The target was a helix-turn-helix domain-containing protein from an unclassified Novosphingobium, possibly just one domain of it: MKNPMINSQLLAEQPDCASDFSKPLTLRISDVQRMTGLGRTKIYKLITNGELSIIKIGRATLIPLSSLEALLVRGQQHRS

The starting binder was a nanobody, numbered here sequentially along its chain: QVQLVESGGGLVQAGDSLRLSCAASGRTDYIDDMGWFRQAPGKERERVASIDIDDGETDYADSVKGRFTISRDNAKRTLYLQMNTLKPEDTAVYYCAAFDAFGNDYWGQGTQVTVSS

Backbone model:
Amino acid sequence: MKNPMINSQLLAEQPDCASDFSKPLTLRISDVQRMTGLGRTKIYKLITNGELSIIKIGRATLIPLSSLEALLVRGQQHRS
Amino acid sequence: QVQLVESGGGLVQAGDSLRLSCAASGRTDYIDDMGWFRQAPGKERERVASIDIDDGETDYADSVKGRFTISRDNAKRTLYLQMNTLKPEDTAVYYCAAFDAFGNDYWGQGTQVTVSS
Repeated sequence: MKNPMINSQLLAEQPDCASDFSKPLTLRISDVQRMTGLGRTKIYKLITNGELSIIKIGRATLIPLSSLEALLVRGQQHRS
Repeated sequence: QVQLVESGGGLVQAGDSLRLSCAASGRTDYIDDMGWFRQAPGKERERVASIDIDDGETDYADSVKGRFTISRDNAKRTLYLQMNTLKPEDTAVYYCAAFDAFGNDYWGQGTQVTVSS
């Protein structure tokens, strides 16, 4: 195993969850913006490229938390 | 507080071009991104194009790639949408939007674009 940062990742991968329970299942795009520091255009590009999933519920466009977590894991790994 | 005013909409024929403008005023210092959205009658609002204010990176919906170009003029605080090869399915109210670093969005009143066949 070449990942000495497992404990750091566990601490860093726990987003501050709102309301009744510790983690939301889905996020609004504005939530992703606040949580990641990414601008709206970069988030849209990630959606367009298929790197972030979306769910449409009525008029709401939501991003599954698992999709964001997977993106962040990929972004931390630099492979040759 | 950010105010956005769109202009340039109208009635055109399929294949025509049209350029939309959006004048931004107020507290624009915190705006990270701007974009164009559209809503056809009975449909949900959809993203058309967006631009990162700092580095100029753009993103387009698949339905408009190659036909529409988003751009801006920093000195004039103006956002543009050049729409070429217009199709009847492009008929919608087009909205200018701005997004700040805090997750807030600001919207114009919209401008109608109607493309007849």

The site took in the target's helical residues S30, Q33, R34, R40, T41, K42, Y44, K45 and T48, along with G37, L38, G39 and R59 in loops. Every structure and binding outcome here was computed, and none was measured. Each candidate was compared with its parent, the best design up to that point, beginning with the starting nanobody, for which no pose could be assigned with confidence.

The first candidate combined S to T at position 50 and D to L at position 59, both in CDR2, with A to L at position 101 in CDR3, and the result was an improvement in predicted binding. A defined pose emerged, in which T50 hydrogen-bonded to the target's T41 and packed against its Y44. L59 lay against the target's Y44 and K45, while L101 only grazed its Q33. Threonine's extra methyl and leucine's nonpolar bulk plausibly suited the tyrosine ring, but no swap could be credited separately. All three were carried forward.

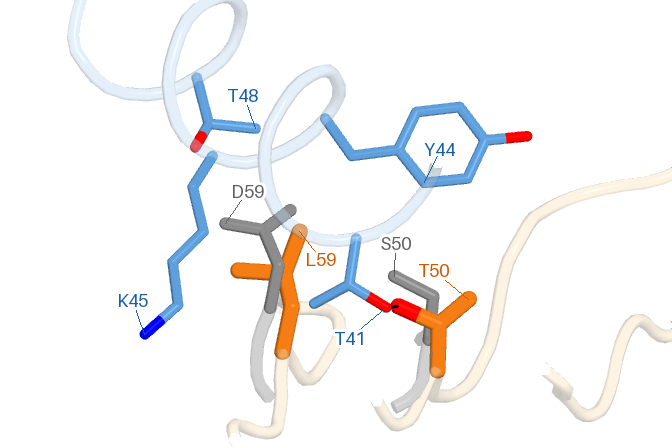
D to L at position 59 and S to T at position 50 beside the target's T41, Y44, K45 and T48, with old side chains gray, new ones orange and target residues blue. In every panel, a dashed line is a polar contact in that particular model; only those that persist from model to model count as bonds in the text.

When F to L at position 99 was applied, modelled binding weakened sharply. In the parent, this CDR3 phenylalanine packed against the target's R40; with leucine, the complex had no reliable pose. An aromatic ring offers arginine a broad, flat face, which a branched aliphatic side chain probably could not replace.

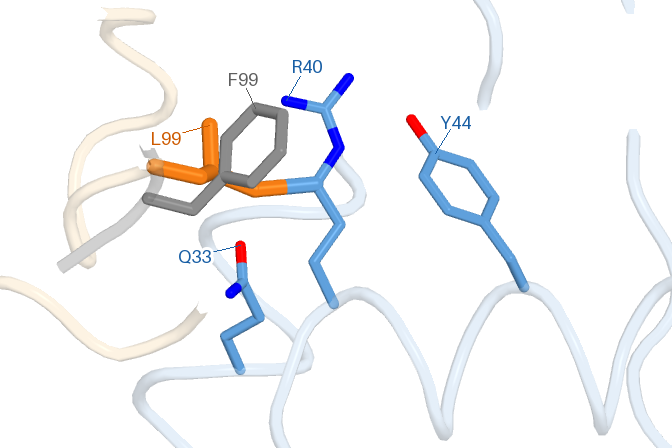
F to L at position 99, with the target's Q33, R40 and Y44.

Under F to Q at position 102, predicted affinity went up. This CDR3 residue hydrogen-bonded through its backbone to the target's R34 both before and after, so the contacts did not explain the gain. A polar side chain may simply have been more comfortable there than a ring with nothing to pack on. This candidate became the parent.

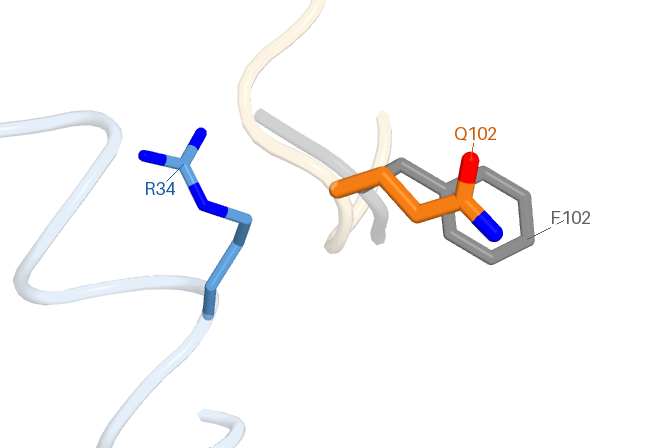
F to Q at position 102, next to the target's R34.

For the variant with D to E at position 52, in CDR2, binding was expected to be weaker than the parent's. Glutamate kept aspartate's salt bridge to the target's K42 and added packing against T41 and K42, while the binder's E44 gained a salt bridge to the target's K56. Those additions did not account for a decline, though the extra methylene may have fitted awkwardly. The parent kept its aspartate.

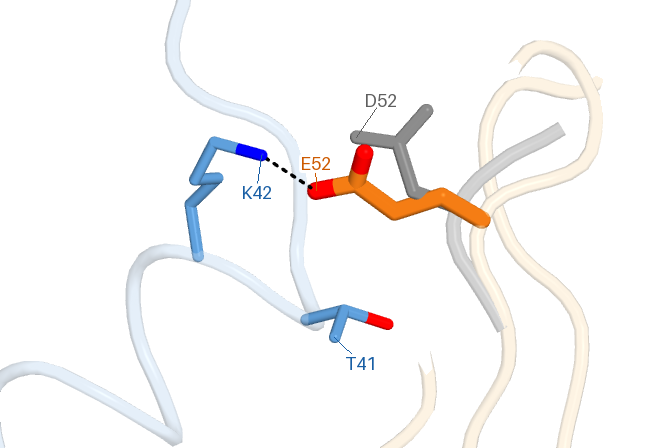
D to E at position 52, with the target's T41 and K42.

Introducing D to P at position 52 brought a steep decline in predicted binding. The parent's salt bridge to the target's K42 was no longer possible, and no dependable pose remained. Proline both removes the charge and constrains the backbone, and either could have unsettled CDR2.

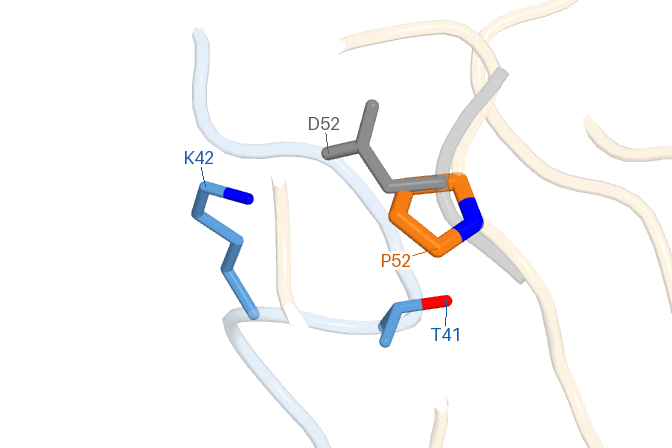
D to P at position 52, overlaid on the parent's pose near the target's T41 and K42.

With D to Y at position 33, in CDR1, computed binding weakened greatly. The aspartate had nestled against the target's G39, R40 and T41, hydrogen-bonding to the backbone of R40 and T41 and to the T41 side chain. The tyrosine variant could not be placed with confidence. Backbone amides at the start of a helix are good partners for a small carboxylate, and a bulky ring presumably could not take over that role.

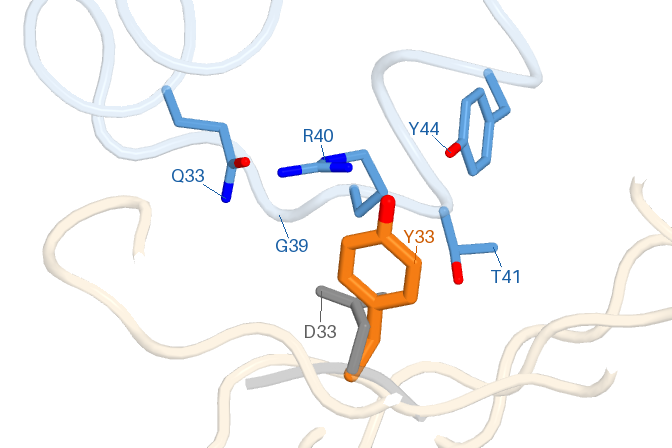
D to Y at position 33, laid onto the parent's pose with the target's Q33, G39, R40, T41 and Y44.

Under D to N at position 32, also in CDR1, predicted affinity rose substantially. Aspartate had brushed the target's G39 and R40, and asparagine brushed only G39. The binder's D33 also stopped packing against the target's T41, though it kept its hydrogen bonds. Nothing in these contacts explained so large a gain. One possibility was that removing a charge with no salt-bridge partner relieved repulsion within an acidic binder surface. N32 was carried into the new parent.

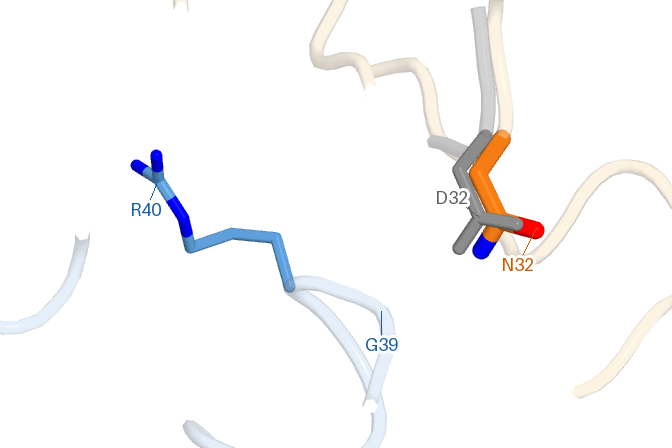
D to N at position 32, beside the target's G39 and R40.

For a candidate with three CDR3 swaps, L to Y at position 101, G to Q at position 103 and D to E at position 105, the expected binding was far below the parent's. L101 had lightly touched the target's Q33, R34 and G37 to G39, whereas tyrosine grazed only G37. Q103 pressed against the target's Q33 and R34, which glycine had only skimmed, and E105 lost aspartate's salt bridge to the target's R40. Packing also shifted in CDR1 and CDR2, including the loss of the binder's T50 against the target's Y44. Three larger side chains may have displaced the binder, but their individual effects could not be separated.

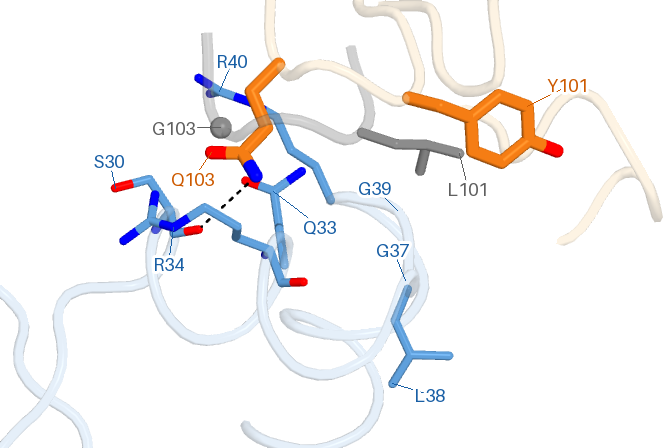
G to Q at position 103 and L to Y at position 101, with the target's S30, Q33, R34 and G37 to R40.

Bringing in N to S at position 32, D to F at position 33 and L to N at position 101 gave a large drop in predicted binding. No trustworthy pose was left to inspect. The parent's contacts at 32 and 101 had been light, so losing the hydrogen bonds from D33 to the target's R40 and T41 was the likeliest cause, in keeping with the tyrosine result. The other two swaps could still have contributed.

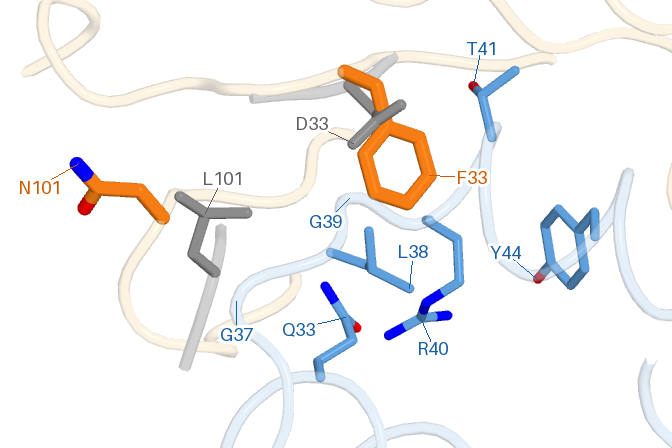
D to F at position 33 and L to N at position 101, overlaid on the parent's pose with the target's Q33, G37 to T41 and Y44.

When D to T at position 52 was applied, modelled binding weakened markedly. Threonine gave up the salt bridge to the target's K42 and made only glancing contact with its T41. The binder's D55 lost its own bridge to K42, and its Q102 lost the backbone hydrogen bond to the target's R34. Since glutamate had cost less than either neutral replacement, the charge seemed to matter most here, with aspartate's shorter reach preferred.

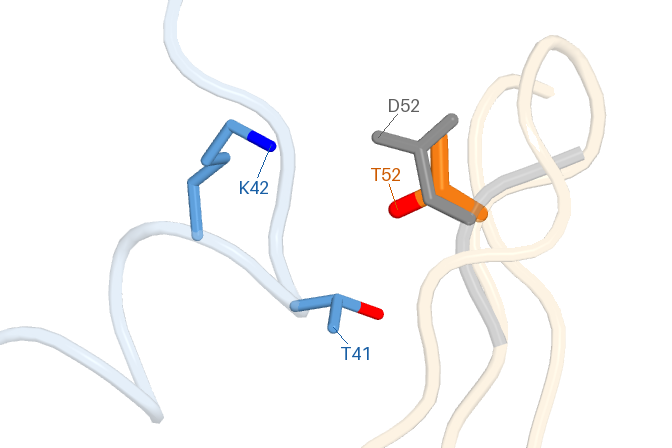
D to T at position 52, near the target's T41 and K42.

Under T to V at position 58, in CDR2, predicted affinity held about steady. Threonine had made a backbone hydrogen bond to the target's K45; valine lacked it and only just reached the target's T41. The two side chains are nearly the same shape, and apparently neither the hydroxyl nor that bond was essential. With no clear gain, the parent retained T58.

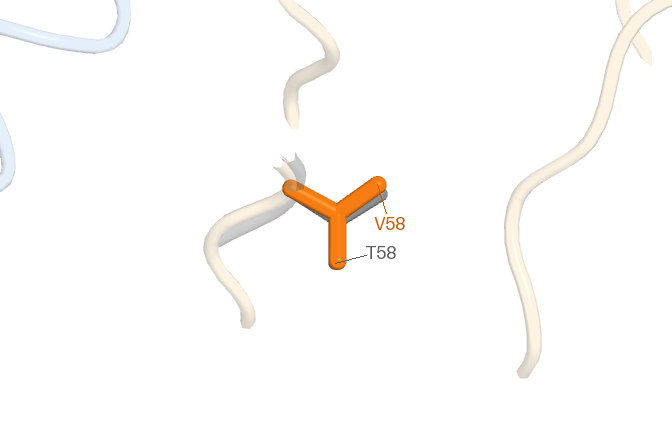
T to V at position 58, with no target residue near enough to be drawn.

For the variant with F to Y at position 99, the model anticipated weaker binding than the parent's. Tyrosine still packed against the target's R40, but the binder's D105 lost its salt bridge to that arginine. The added hydroxyl may have disturbed the arrangement that let both residues engage R40. Keeping a ring preserved the pose, as leucine had not, yet phenylalanine remained the better fit.

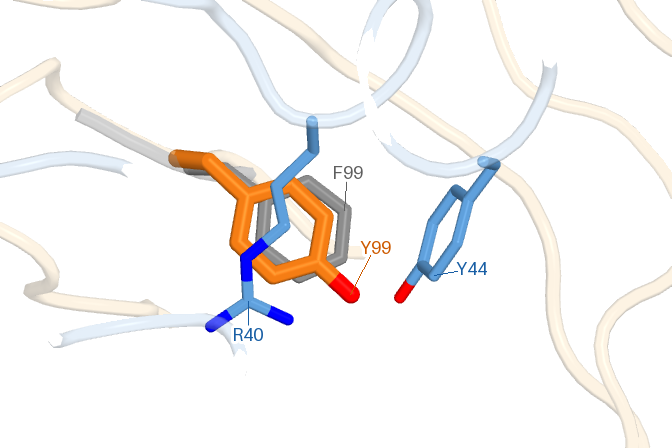
F to Y at position 99, with the target's R40 and Y44.

Combining N to A at position 32, D to H at position 33 and E to M at position 57 produced a severe decline in predicted binding. The pose became uncertain. Besides the light touch of N32 and the hydrogen bonds of D33, this candidate sacrificed CDR2's E57, which had packed against and formed salt bridges with the target's K42 and K45. Methionine could mimic that packing but not the charge. With two well-connected carboxylates removed at once, the blame could not be apportioned.

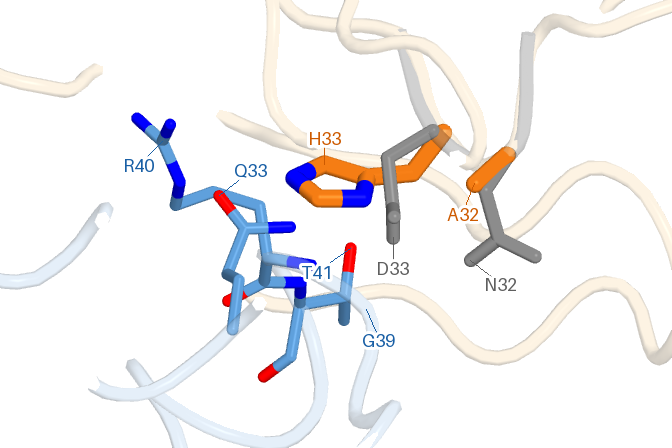
D to H at position 33 and N to A at position 32, laid onto the parent's pose with the target's Q33, G39, R40 and T41.

With L to R at position 101, computed binding weakened. Arginine traded leucine's light contacts along the target's Q33, R34 and G37 to G39 for a hydrogen bond to the G37 backbone. That bond evidently did not compensate, perhaps because a long, positively charged side chain was ill suited to an already basic surface.

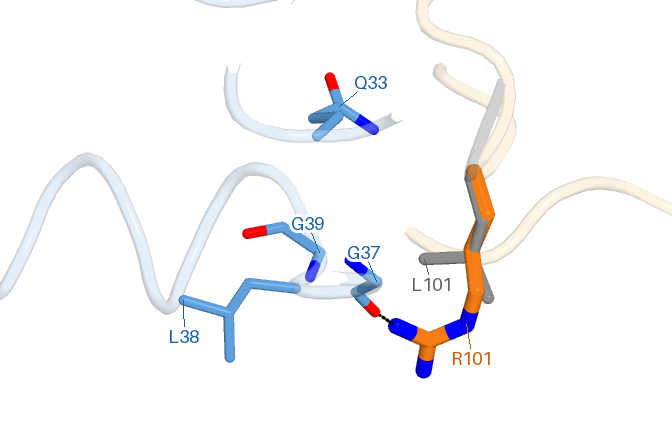
L to R at position 101, beside the target's Q33, G37, L38 and G39.

Under L to Y at position 101, this time alone, predicted affinity fell a long way. Tyrosine grazed the same target residues as leucine except L38, too small a difference to explain the outcome. Taken with the arginine result, it suggested that larger side chains sat poorly against this loop. It also showed that this swap could have sufficed to sink the earlier CDR3 triple.

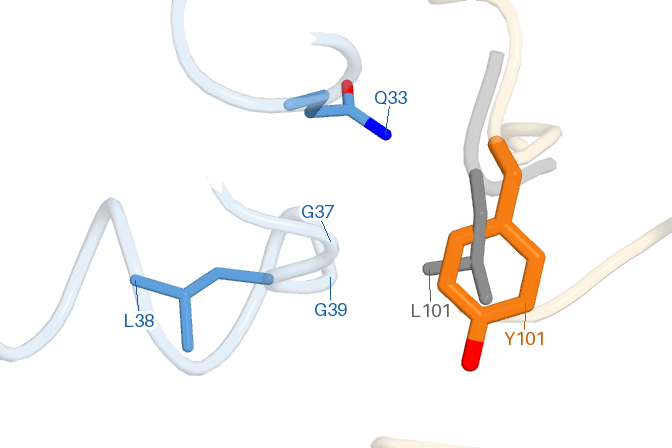
L to Y at position 101, with the target's Q33, G37, L38 and G39.

For the variant with D to E at position 33, binding was predicted to be much weaker than the parent's. Although the charge was conserved, no convincing pose survived. The hydrogen bonds to the target's R40 and T41 therefore seemed to depend on exactly where the carboxylate sat, and one more methylene was apparently too much.

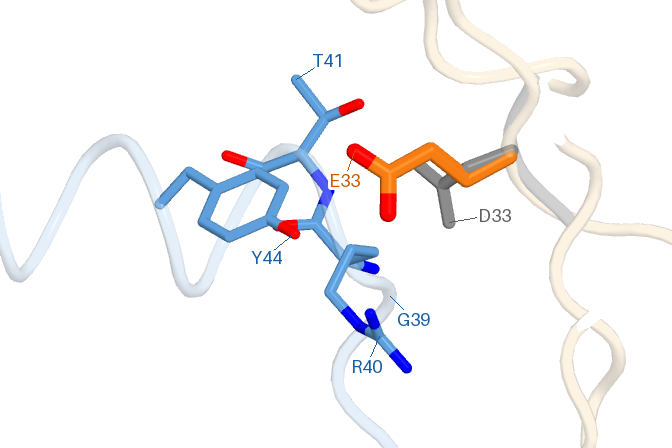
D to E at position 33, overlaid on the parent's pose with the target's G39, R40, T41 and Y44.

Introducing E to D at position 57, L to W at position 59 and G to E at position 103 led to a large decline in modelled binding. D57 kept both lysine salt bridges but no longer packed against the target's K42. W59 retained leucine's packing and added hydrogen bonds to the target's Y44 backbone and T48, and the binder's I51 gained a backbone hydrogen bond to the target's T41. E103 packed against the target's S30 and R34 and formed a salt bridge with R34, but came close to the target's like-charged D31. The binder's Q102 lost its backbone bond to R34. Repulsion or crowding at 103 may have outweighed the new contacts, though no swap was isolated.

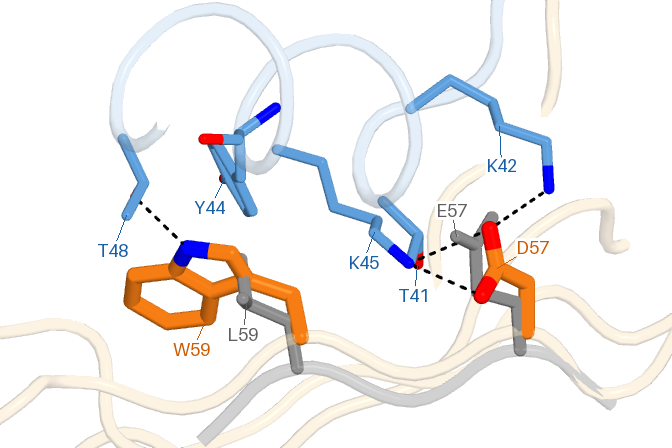
L to W at position 59 and E to D at position 57, with the target's T41, K42, Y44, K45 and T48.

When G to L at position 103 was applied, predicted binding weakened drastically. Glycine had skimmed the target's S30, Q33, R34 and R40, whereas leucine packed against Q33 and R34. The binder's D52 gained packing against the target's T41, but its D100 and Q102 lost their backbone hydrogen bonds to the target's Q33 and R34, respectively. Glycine probably let CDR3 lie close to this helix, a reading consistent with the poor showing of both candidates that carried glutamine or glutamate there.

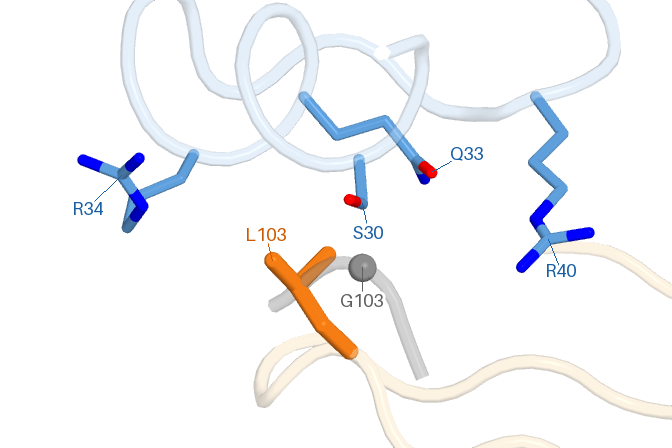
G to L at position 103, with the target's S30, Q33, R34 and R40.

The best design overall was the seventh candidate, which carried N32, T50, L59, L101 and Q102: QVQLVESGGGLVQAGDSLRLSCAASGRTDYINDMGWFRQAPGKERERVATIDIDDGETLYADSVKGRFTISRDNAKRTLYLQMNTLKPEDTAVYYCAAFDLQGNDYWGQGTQVTVSS

It had a confidently modelled interface and was predicted to bind far better than the starting nanobody.

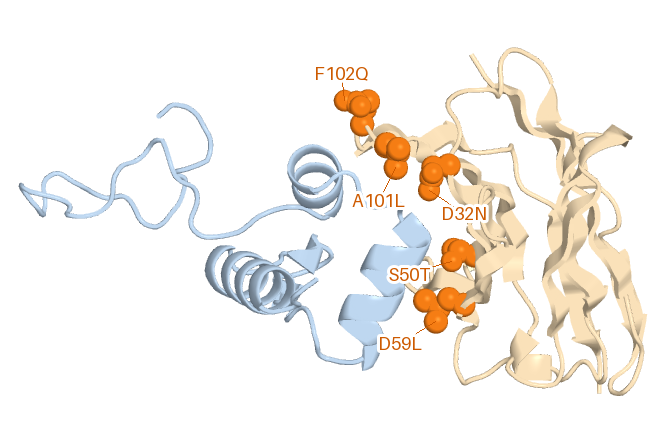
The whole final complex, with the target pale blue, the binder pale orange and the side chains that differ from the start as orange spheres.

For this target, the predictions favored precisely placed acidic side chains on the binder. Position 33 needed aspartate to meet the target's R40 and T41, and tolerated neither a ring nor a longer acid. D52, D55 and E57 surrounded the target's K42, with E57 also reaching K45, while D105 paired with the target's R40 alongside the plain aromatic ring of F99. The target's Y44 drew packing from the binder's T50 and L59 and from its framework residues F37 and R47, and the framework's E44 rested against the target's R59.

Around that core, the predictions favored neutral asparagine over aspartate at binder position 32, glutamine over phenylalanine at 102, leucine over larger residues at 101, and glycine at 103, where it appeared to preserve the CDR3 backbone bonds to the target's Q33 and R34. Position 58 accepted threonine or valine. The changes to avoid were lengthening or neutralizing the aspartates at 33 and 52, altering the ring at 99, and adding bulk to CDR3, even when the larger side chain made new contacts.